The binder covers a mostly helical surface of its target, a bromodomain-containing protein from Perkinsus, where aromatic and aliphatic side chains lie among polar and charged ones. Nothing here comes from a binding experiment: every structure and outcome is computed.

Target sequence, possibly one domain of the full protein: MPDWERNEYRRLIQRICRHHKDVVEPFINPVPKNVPRYYDVISTPMDIGMIREKLDSFAYASRAEFEGDVRQMLSNAYLYNSPGEYVFERALEFHDLFNEQMNNTVAAVLEKAVQEEEAVMKTKRRRKA

Starting sequence of the 63-residue minibinder: MKEEVKEFLSNFPPEKQEKALELIELVLNPDLDGEEVSQHAYSFNGKQIKAIFEFVEKKIKEQ

Predicted structure:
Amino acid sequence: MPDWERNEYRRLIQRICRHHKDVVEPFINPVPKNVPRYYDVISTPMDIGMIREKLDSFAYASRAEFEGDVRQMLSNAYLYNSPGEYVFERALEFHDLFNEQMNNTVAAVLEKAVQEEEAVMKTKRRRKA
Amino acid sequence: MKEEVKEFLSNFPPEKQEKALELIELVLNPDLDGEEVSQHAYSFNGKQIKAIFEFVEKKIKEQ
């Protein structure tokens, strides 16, 4: 994954966290160890802190790996909690925000990739000519 | 039971009904794979996800 693309995903997470603090609050840190049966039911814990750390440490090789961790975090919330409960409802809101912001980010990433390809092709034509 | 599922699915666009059924079946499975759930849930908005999980919860309580 190029550094500029990783930075776009870092900024996406930062925007959601900055502008929707009540929505992200349950997901900022790992679920506490004393939550009844959580670590018995959830085999792959995930939180925003871990996602941000993995972005900062270049742990994601692709967009799909980044998106996969976000979706894992939300699915954990759907599976452990019940509809109408605080965390479940925040996960639904985060889901919609992430999909909206991700759609906008993917459009920008694709546009930048096309611009870089055009610049490379222009350079190659000048060398051949 | 089959009629209840069919009636519930009728609230979804025809092109999403098969995926909604797949997600219902995944969430009902006691050996639930969170990765498979996340892949199917991505196709829906939050209101649709809530409706699916409410339906599943109701069916589990009826057993």
């Amino acid at each position: 994954m190029p550094d500029w693309e990783r930075n776009e995903y870092r900024r996406l997470i930062q925007r959601i966290c900055r502008h929707h603090k009540d929505v992200v609050e349950p997901f900022i840190n790992p679920v506490p160890k004393n939550v009844p049966r959580y670590y018995d039911v959830i085999s792959t814990p995930m939180d925003i802190g871990m996602i941000r750390e993995k972005l900062d440490s270049f742990a994601y090789a692709s967009r799909a790996e980044f998106e996969g961790d976000v979706r894992q975090m939300l699915s954990n919330a759907y599976l452990y909690n019940s509809p109408g409960e605080y965390v479940f409802e925040r996960a639904l809101e985060f889901h919609d925000l992430f999909n909206e912001q991700m759609n906008n980010t993917v459009a920008a990433v694709l546009e930048k990739a096309v611009q870089e390809e055009e610049a490379v092709m222009k350079t190659k034509r000048r060398r051949k000519a | 039971m089959k009629e209840e599922v069919k009636e519930f699915l009728s609230n979804f666009p025809p092109e999403k009904q098969e995926k909604a059924l797949e997600l219902i079946e995944l969430v009902l499975n006691p050996d639930l794979d969170g990765e498979e759930v996340s892949q199917h849930a991505y196709s829906f908005n939050g209101k649709q996800i809530k409706a699916i999980f409410e339906f599943v919860e109701k069916k589990i309580k009826e057993q």

At the start, the binder's third helix lies across target Arg71, Ser75 and Leu79, and its fourth covers target Tyr78, Pro83, Phe88 and Leu92. All substitutions are in the binder, and each candidate is made from the running best and compared with it.

## Candidate F53L

Is binding predicted to be lost with F53L?

Result: Yes, predicted binding declines sharply. Binder Phe53, in the fourth helix, rests against target Tyr78, Pro83 and Phe88. With leucine, no reliable bound arrangement emerges, suggesting that a smaller, nonaromatic side chain cannot replace the ring. The starting design remains the running best.

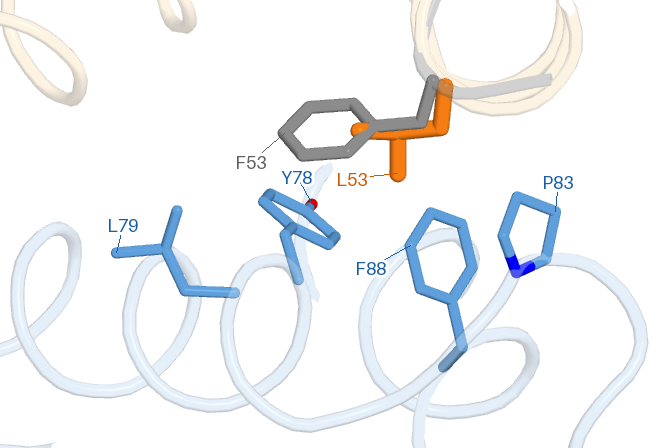
F53L laid onto the earlier pose, with the old side chain gray, the new one orange, and target Tyr78, Leu79, Pro83 and Phe88 blue. Throughout, dashed lines are the polar contacts of just the one model drawn; the discussion ignores those that don't recur across predictions.

## Candidate K59I

Would K59I tighten or loosen the modelled grip on the target?

Result: Tighten it, by prediction. Neither lysine nor isoleucine at this fourth-helix position keeps in contact with the target, so the interface does not explain the gain. An effect on the binder's own fold is possible. K59I is carried forward.

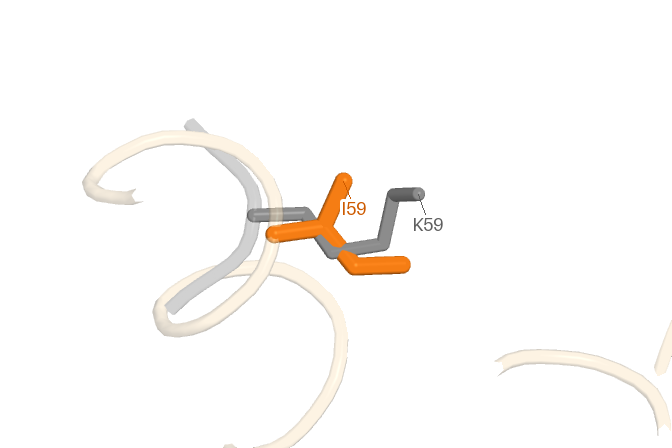
K59I, with no target residue near enough to draw.

## Candidate E35T

Is E35T expected to be affinity-enhancing, affinity-reducing or affinity-neutral?

Result: Affinity-neutral, as modelled. Binder Glu35, in the third helix, only grazes target Gln72, whereas threonine hydrogen-bonds to it. Such a bond may gain little over bonding to water. The substitution is not kept.

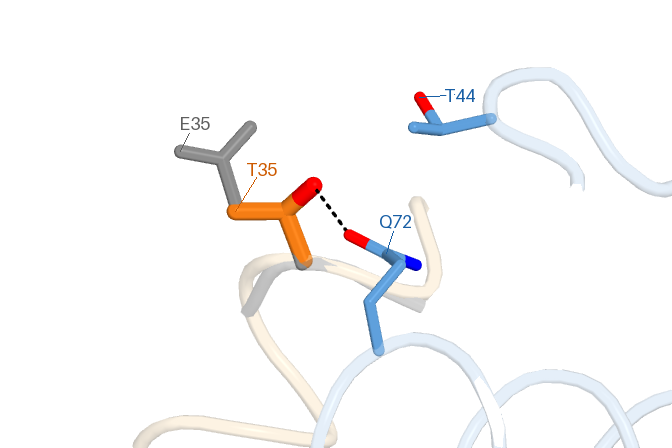
E35T beside target Thr44 and Gln72.

## Candidate F53K

What verdict does F53K get for predicted binding?

Result: Unfavourable; predicted binding falls steeply. The binder's ring against target Tyr78, Pro83 and Phe88 gives way to a flexible, charged chain, and the complex cannot be modelled with confidence. Lysine probably suits this nonpolar patch poorly. Phe53 stays.

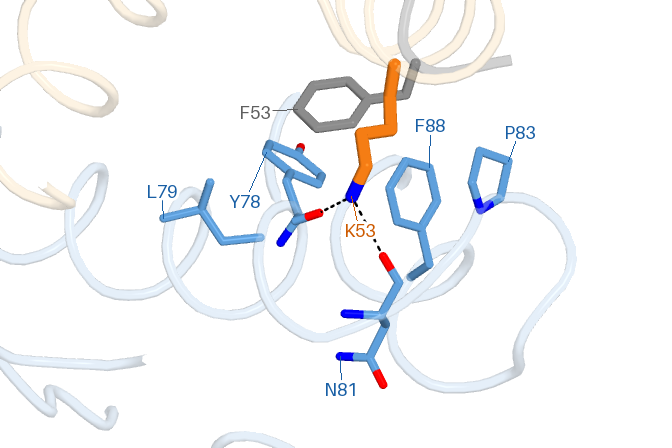
F53K with target Tyr78, Leu79, Asn81, Pro83 and Phe88.

## Candidate A41L

If A41L is introduced, what happens to predicted binding?

Result: Predicted binding increases. Binder Ala41, in the third helix, just brushes target His95. Leucine nestles among target Arg71, Leu74, Ser75, Tyr78 and His95, apparently filling space that alanine leaves empty.

Target Ser75 now hydrogen-bonds to the backbone of binder Gly34 instead of Ser38. Binder Tyr42 reaches target Glu67, while binder Lys50 stops packing against target Glu89. A41L joins K59I in the running best.

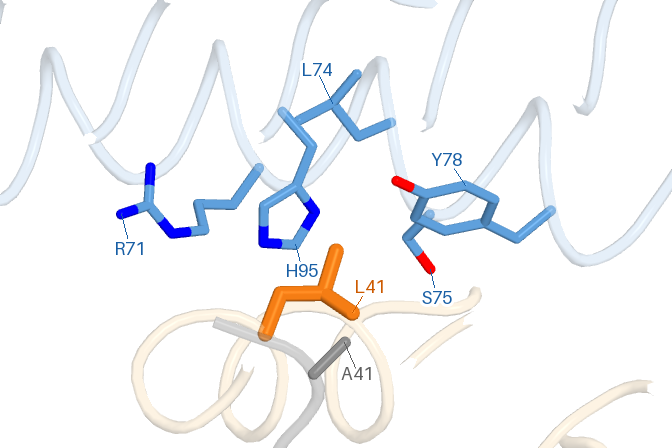
A41L among target Arg71, Leu74, Ser75, Tyr78 and His95.

## Candidate Y42G

Is Y42G computed to be harmful or helpful?

Result: Neither, apparently. Binder Tyr42 lies against target Glu67 and Arg71, while glycine retains only a faint touch of Arg71. Binder Leu41 trades its packing against target His95 for a backbone hydrogen bond. The tyrosine ring seems dispensable despite its size, but the running best keeps it.

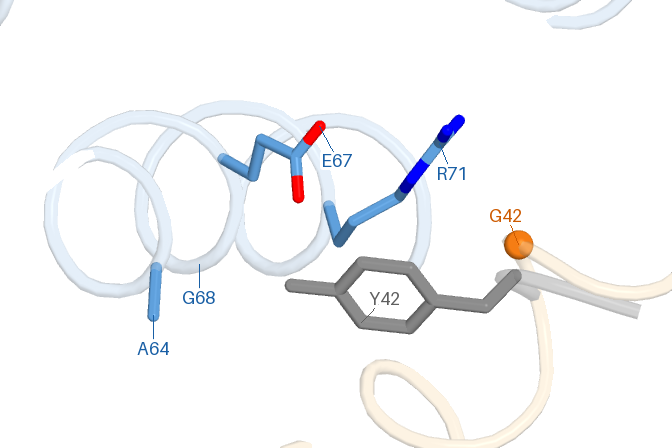
Y42G near target Ala64, Glu67, Gly68 and Arg71.

## Candidate F53K with Leu41 present

Is binding predicted to be lost with F53K in this background?

Result: Yes, predicted binding drops a long way. Binder Phe53 here contacts target Tyr78, Leu79, Pro83 and Phe88. Lysine still meets target Pro83 and Phe88, and hydrogen-bonds to the backbone of target Tyr78 and Asn81. Binder Lys50 also reaches target Pro83 and Phe88, and binder Leu41 gains a backbone bond to target His95. These additions seem unable to make up for the aromatic packing, and Phe53 stays.

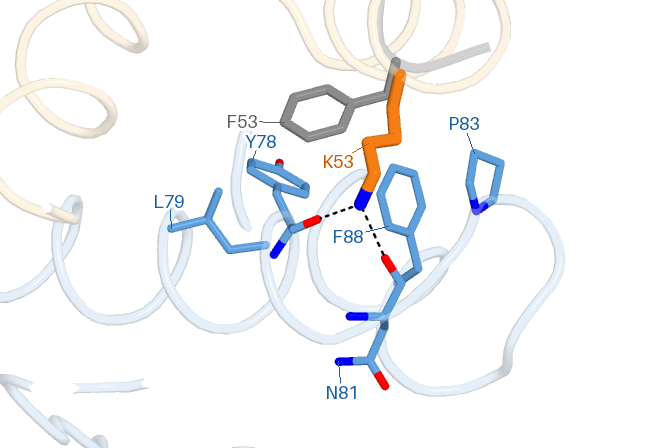
F53K against target Tyr78, Leu79, Asn81, Pro83 and Phe88.

## Candidate L32I

Would L32I tighten or loosen the modelled grip?

Result: Neither, likely. Leu32, in a binder loop, has no persistent target partner. Isoleucine leans on target Leu79, but binder Val37 loses contact with target Ser75, and the two changes may offset each other. The running best is unchanged.

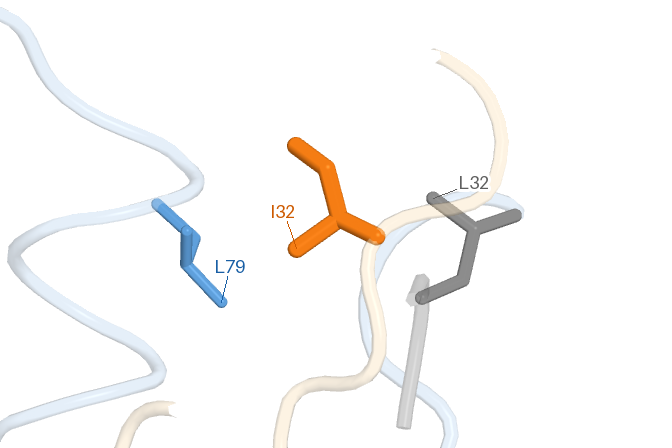
L32I beside target Leu79, with the old binder laid onto the new pose.

## Candidate E57N

How should E57N be categorised for predicted affinity?

Result: Affinity-reducing, as modelled. Glutamate and asparagine at this fourth-helix position both merely skim target Ser82 and Pro83. Binder Tyr42 loses target Glu67, but Y42G gives up that contact harmlessly, so the contacts leave the decline unexplained. Asparagine's weaker tendency to form a helix may contribute. Glu57 stays.

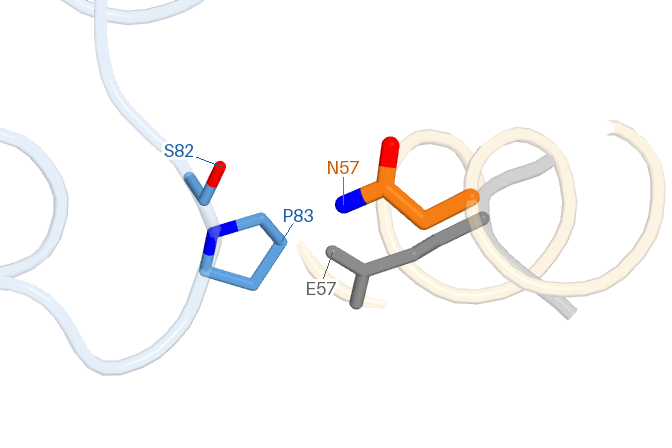
E57N near target Ser82 and Pro83.

## Candidate F53D

What is the verdict on F53D for predicted binding?

Result: Unfavourable; predicted binding goes far down. Binder Phe53 covers target Tyr78, Leu79, Pro83 and Phe88, and with aspartate no dependable pose is found. Short and charged, it presumably lacks the broad nonpolar face that leucine and lysine also fail to supply. The substitution is discarded.

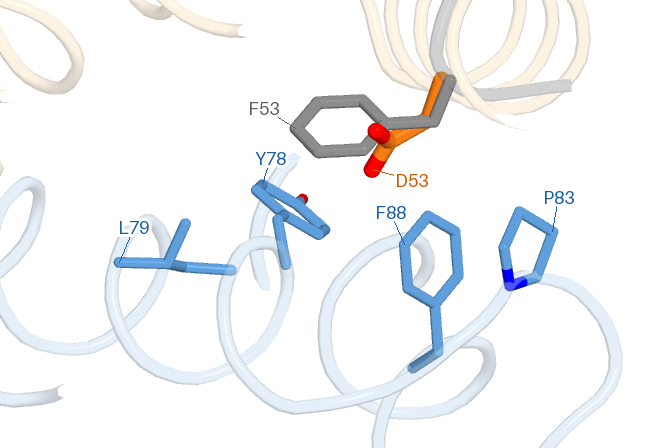
F53D with target Tyr78, Leu79, Pro83 and Phe88.

## Candidate F44Q

What happens to predicted binding when F44Q is introduced?

Result: Predicted binding decreases greatly. Binder Phe44, in the loop between the third and fourth helices, hydrogen-bonds to target His95 through its backbone, and so does glutamine. Only binder Tyr42's contact with target Glu67 disappears, which hardly explains so large a fall. The ring may instead support the binder's own core. Phe44 stays.

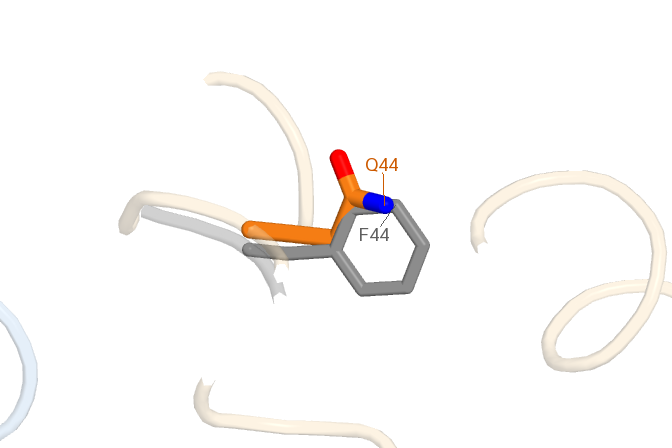
F44Q, with no target residue close enough to show.

## Candidate G34Q

Is G34Q harmful or helpful to modelled binding?

Result: Helpful, apparently. Binder Gly34, in the third helix, offers only a backbone hydrogen bond to target Ser75. Glutamine bonds to the backbone of target Val41 and Ser43 and to the Ser43 side chain, while lying along target Leu79. Its reach, and an amide that can both donate and accept hydrogen bonds, probably suit this polar edge.

Binder Ser38 gains a bond to the backbone of target Gln72. Binder Val37, Ser38 and Leu41 lose packing against target Ser75, Arg71 and His95, respectively. G34Q is carried forward with K59I and A41L.

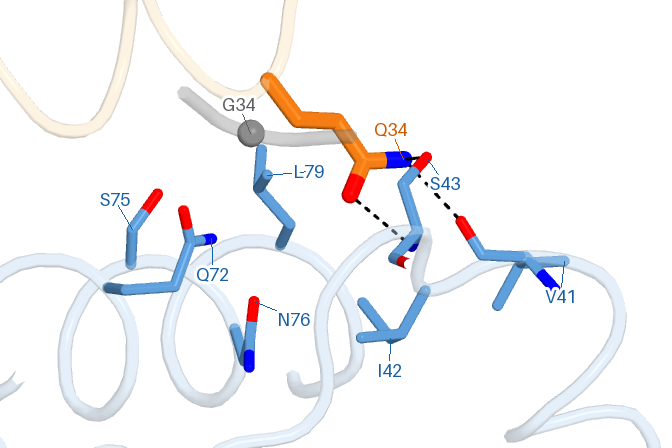
G34Q with target Val41, Ile42, Ser43, Gln72, Ser75, Asn76 and Leu79.

## Candidate V27L

Is binding predicted to be lost with V27L?

Result: No, predicted binding is preserved. Val27, in the binder's second helix, makes no lasting target contact. The longer leucine just reaches target Leu79, while binder Val37 stops packing against it. With no clear gain, Val27 stays.

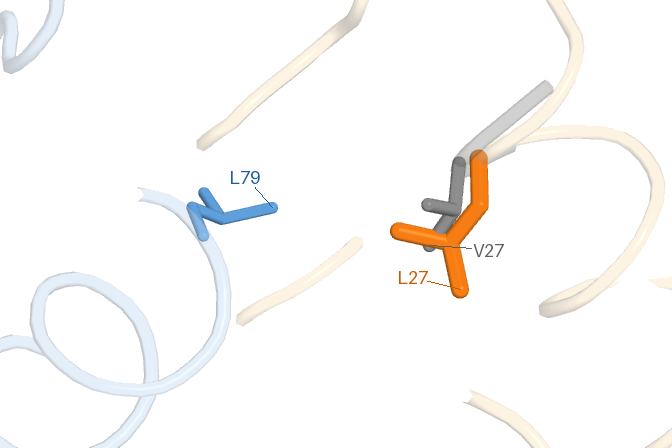
V27L near target Leu79.

## Candidate E35T with Leu41 and Gln34 present

Would E35T tighten or loosen the modelled grip in this background?

Result: Neither, likely. Here neither glutamate nor threonine engages the target consistently, and the earlier bond to target Gln72 does not recur. The position seems peripheral, and Glu35 stays.

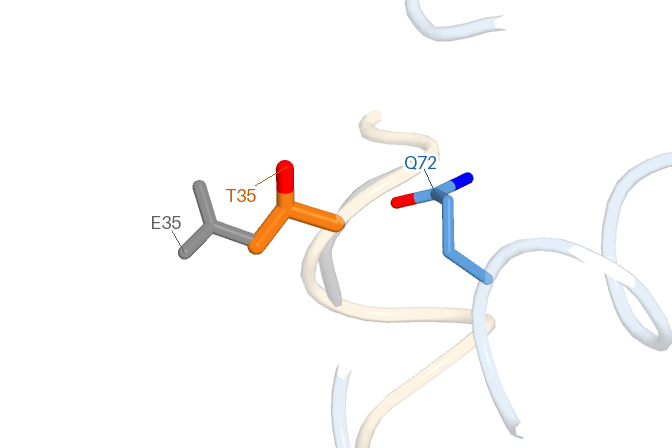
E35T near target Gln72.

## Candidate V37N

Which category of predicted affinity does V37N fall into?

Result: Affinity-reducing, by a wide predicted margin. Binder Val37, in the third helix, sits against target Leu79, whereas asparagine only grazes target Ser75 and Leu79. Binder Leu32 loses target Leu79, binder Leu41 loses target Arg71, and binder Ser38 swaps its bond to target Gln72 for contact with Arg71. A polar amide here seems to unsettle the neighbouring contacts. Val37 stays.

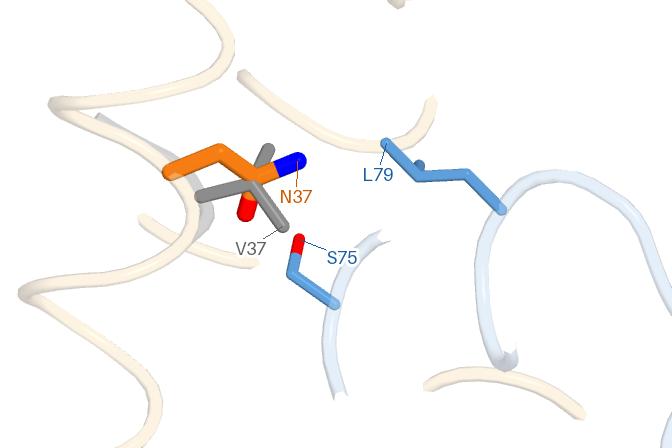
V37N beside target Ser75 and Leu79.

## Candidate V37Q

What verdict does V37Q receive for predicted binding?

Result: Unfavourable; predicted binding goes down, though less than with asparagine. Glutamine exchanges valine's contact with target Leu79 for a hydrogen bond to target Ser75, and binder Ser38 again loses its bond to target Gln72. The new bond may soften the cost, but both amides suggest that a nonpolar side chain belongs here. Val37 stays.

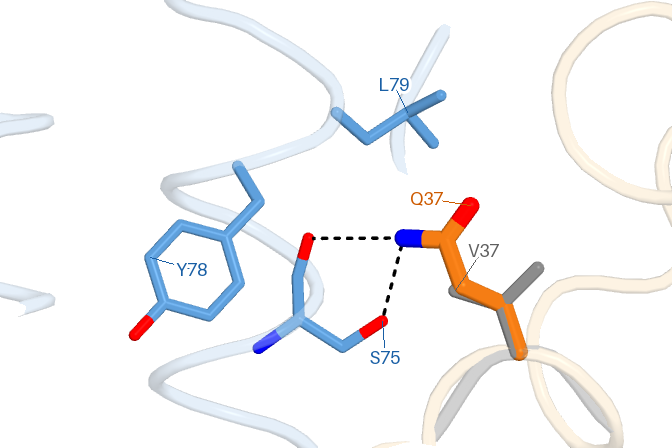
V37Q with target Ser75, Tyr78 and Leu79.

## What the predictions favor

The overall best is G34Q+A41L+K59I, which has a confidently modelled interface and is predicted to bind far better than the starting design.

Final sequence: MKEEVKEFLSNFPPEKQEKALELIELVLNPDLDQEEVSQHLYSFNGKQIKAIFEFVEKIIKEQ

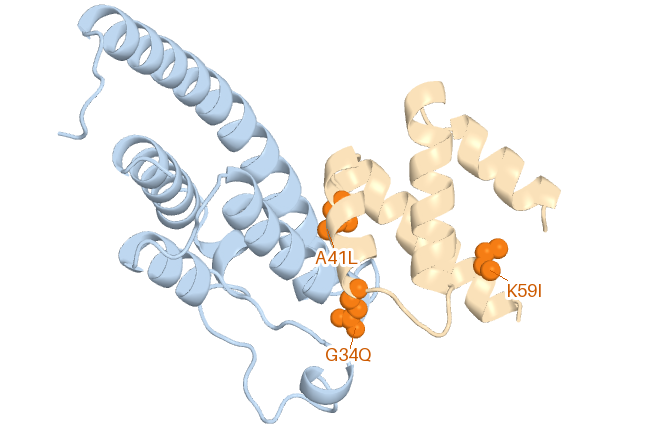
The final complex, with the target pale blue, the binder pale orange and the side chains that differ from the start as orange spheres.

The predictions favor a nonpolar centre. Binder Phe53 sets an aromatic ring against target Tyr78, Leu79 and Phe88, binder Leu41 fills the space beside target Leu74 and Tyr78, and binder Val37 covers target Leu79. At the edge, they favor a long polar side chain, binder Gln34, reaching target Val41 and Ser43. Binder Ile49 against target Tyr78, Leu92 and His95, and the salt bridge from binder Lys50 to target Glu89, also belong to the interface but are untested.

Binder Phe44, Glu57 and Ile59 are preferred for reasons the contacts do not reveal, while positions 27, 32, 35 and 42 tolerate the substitutions tried. The predictions argue against smaller or charged residues at binder position 53, amides at 37, glutamine at 44 and asparagine at 57, and against giving up nonpolar packing at the centre for extra hydrogen bonds.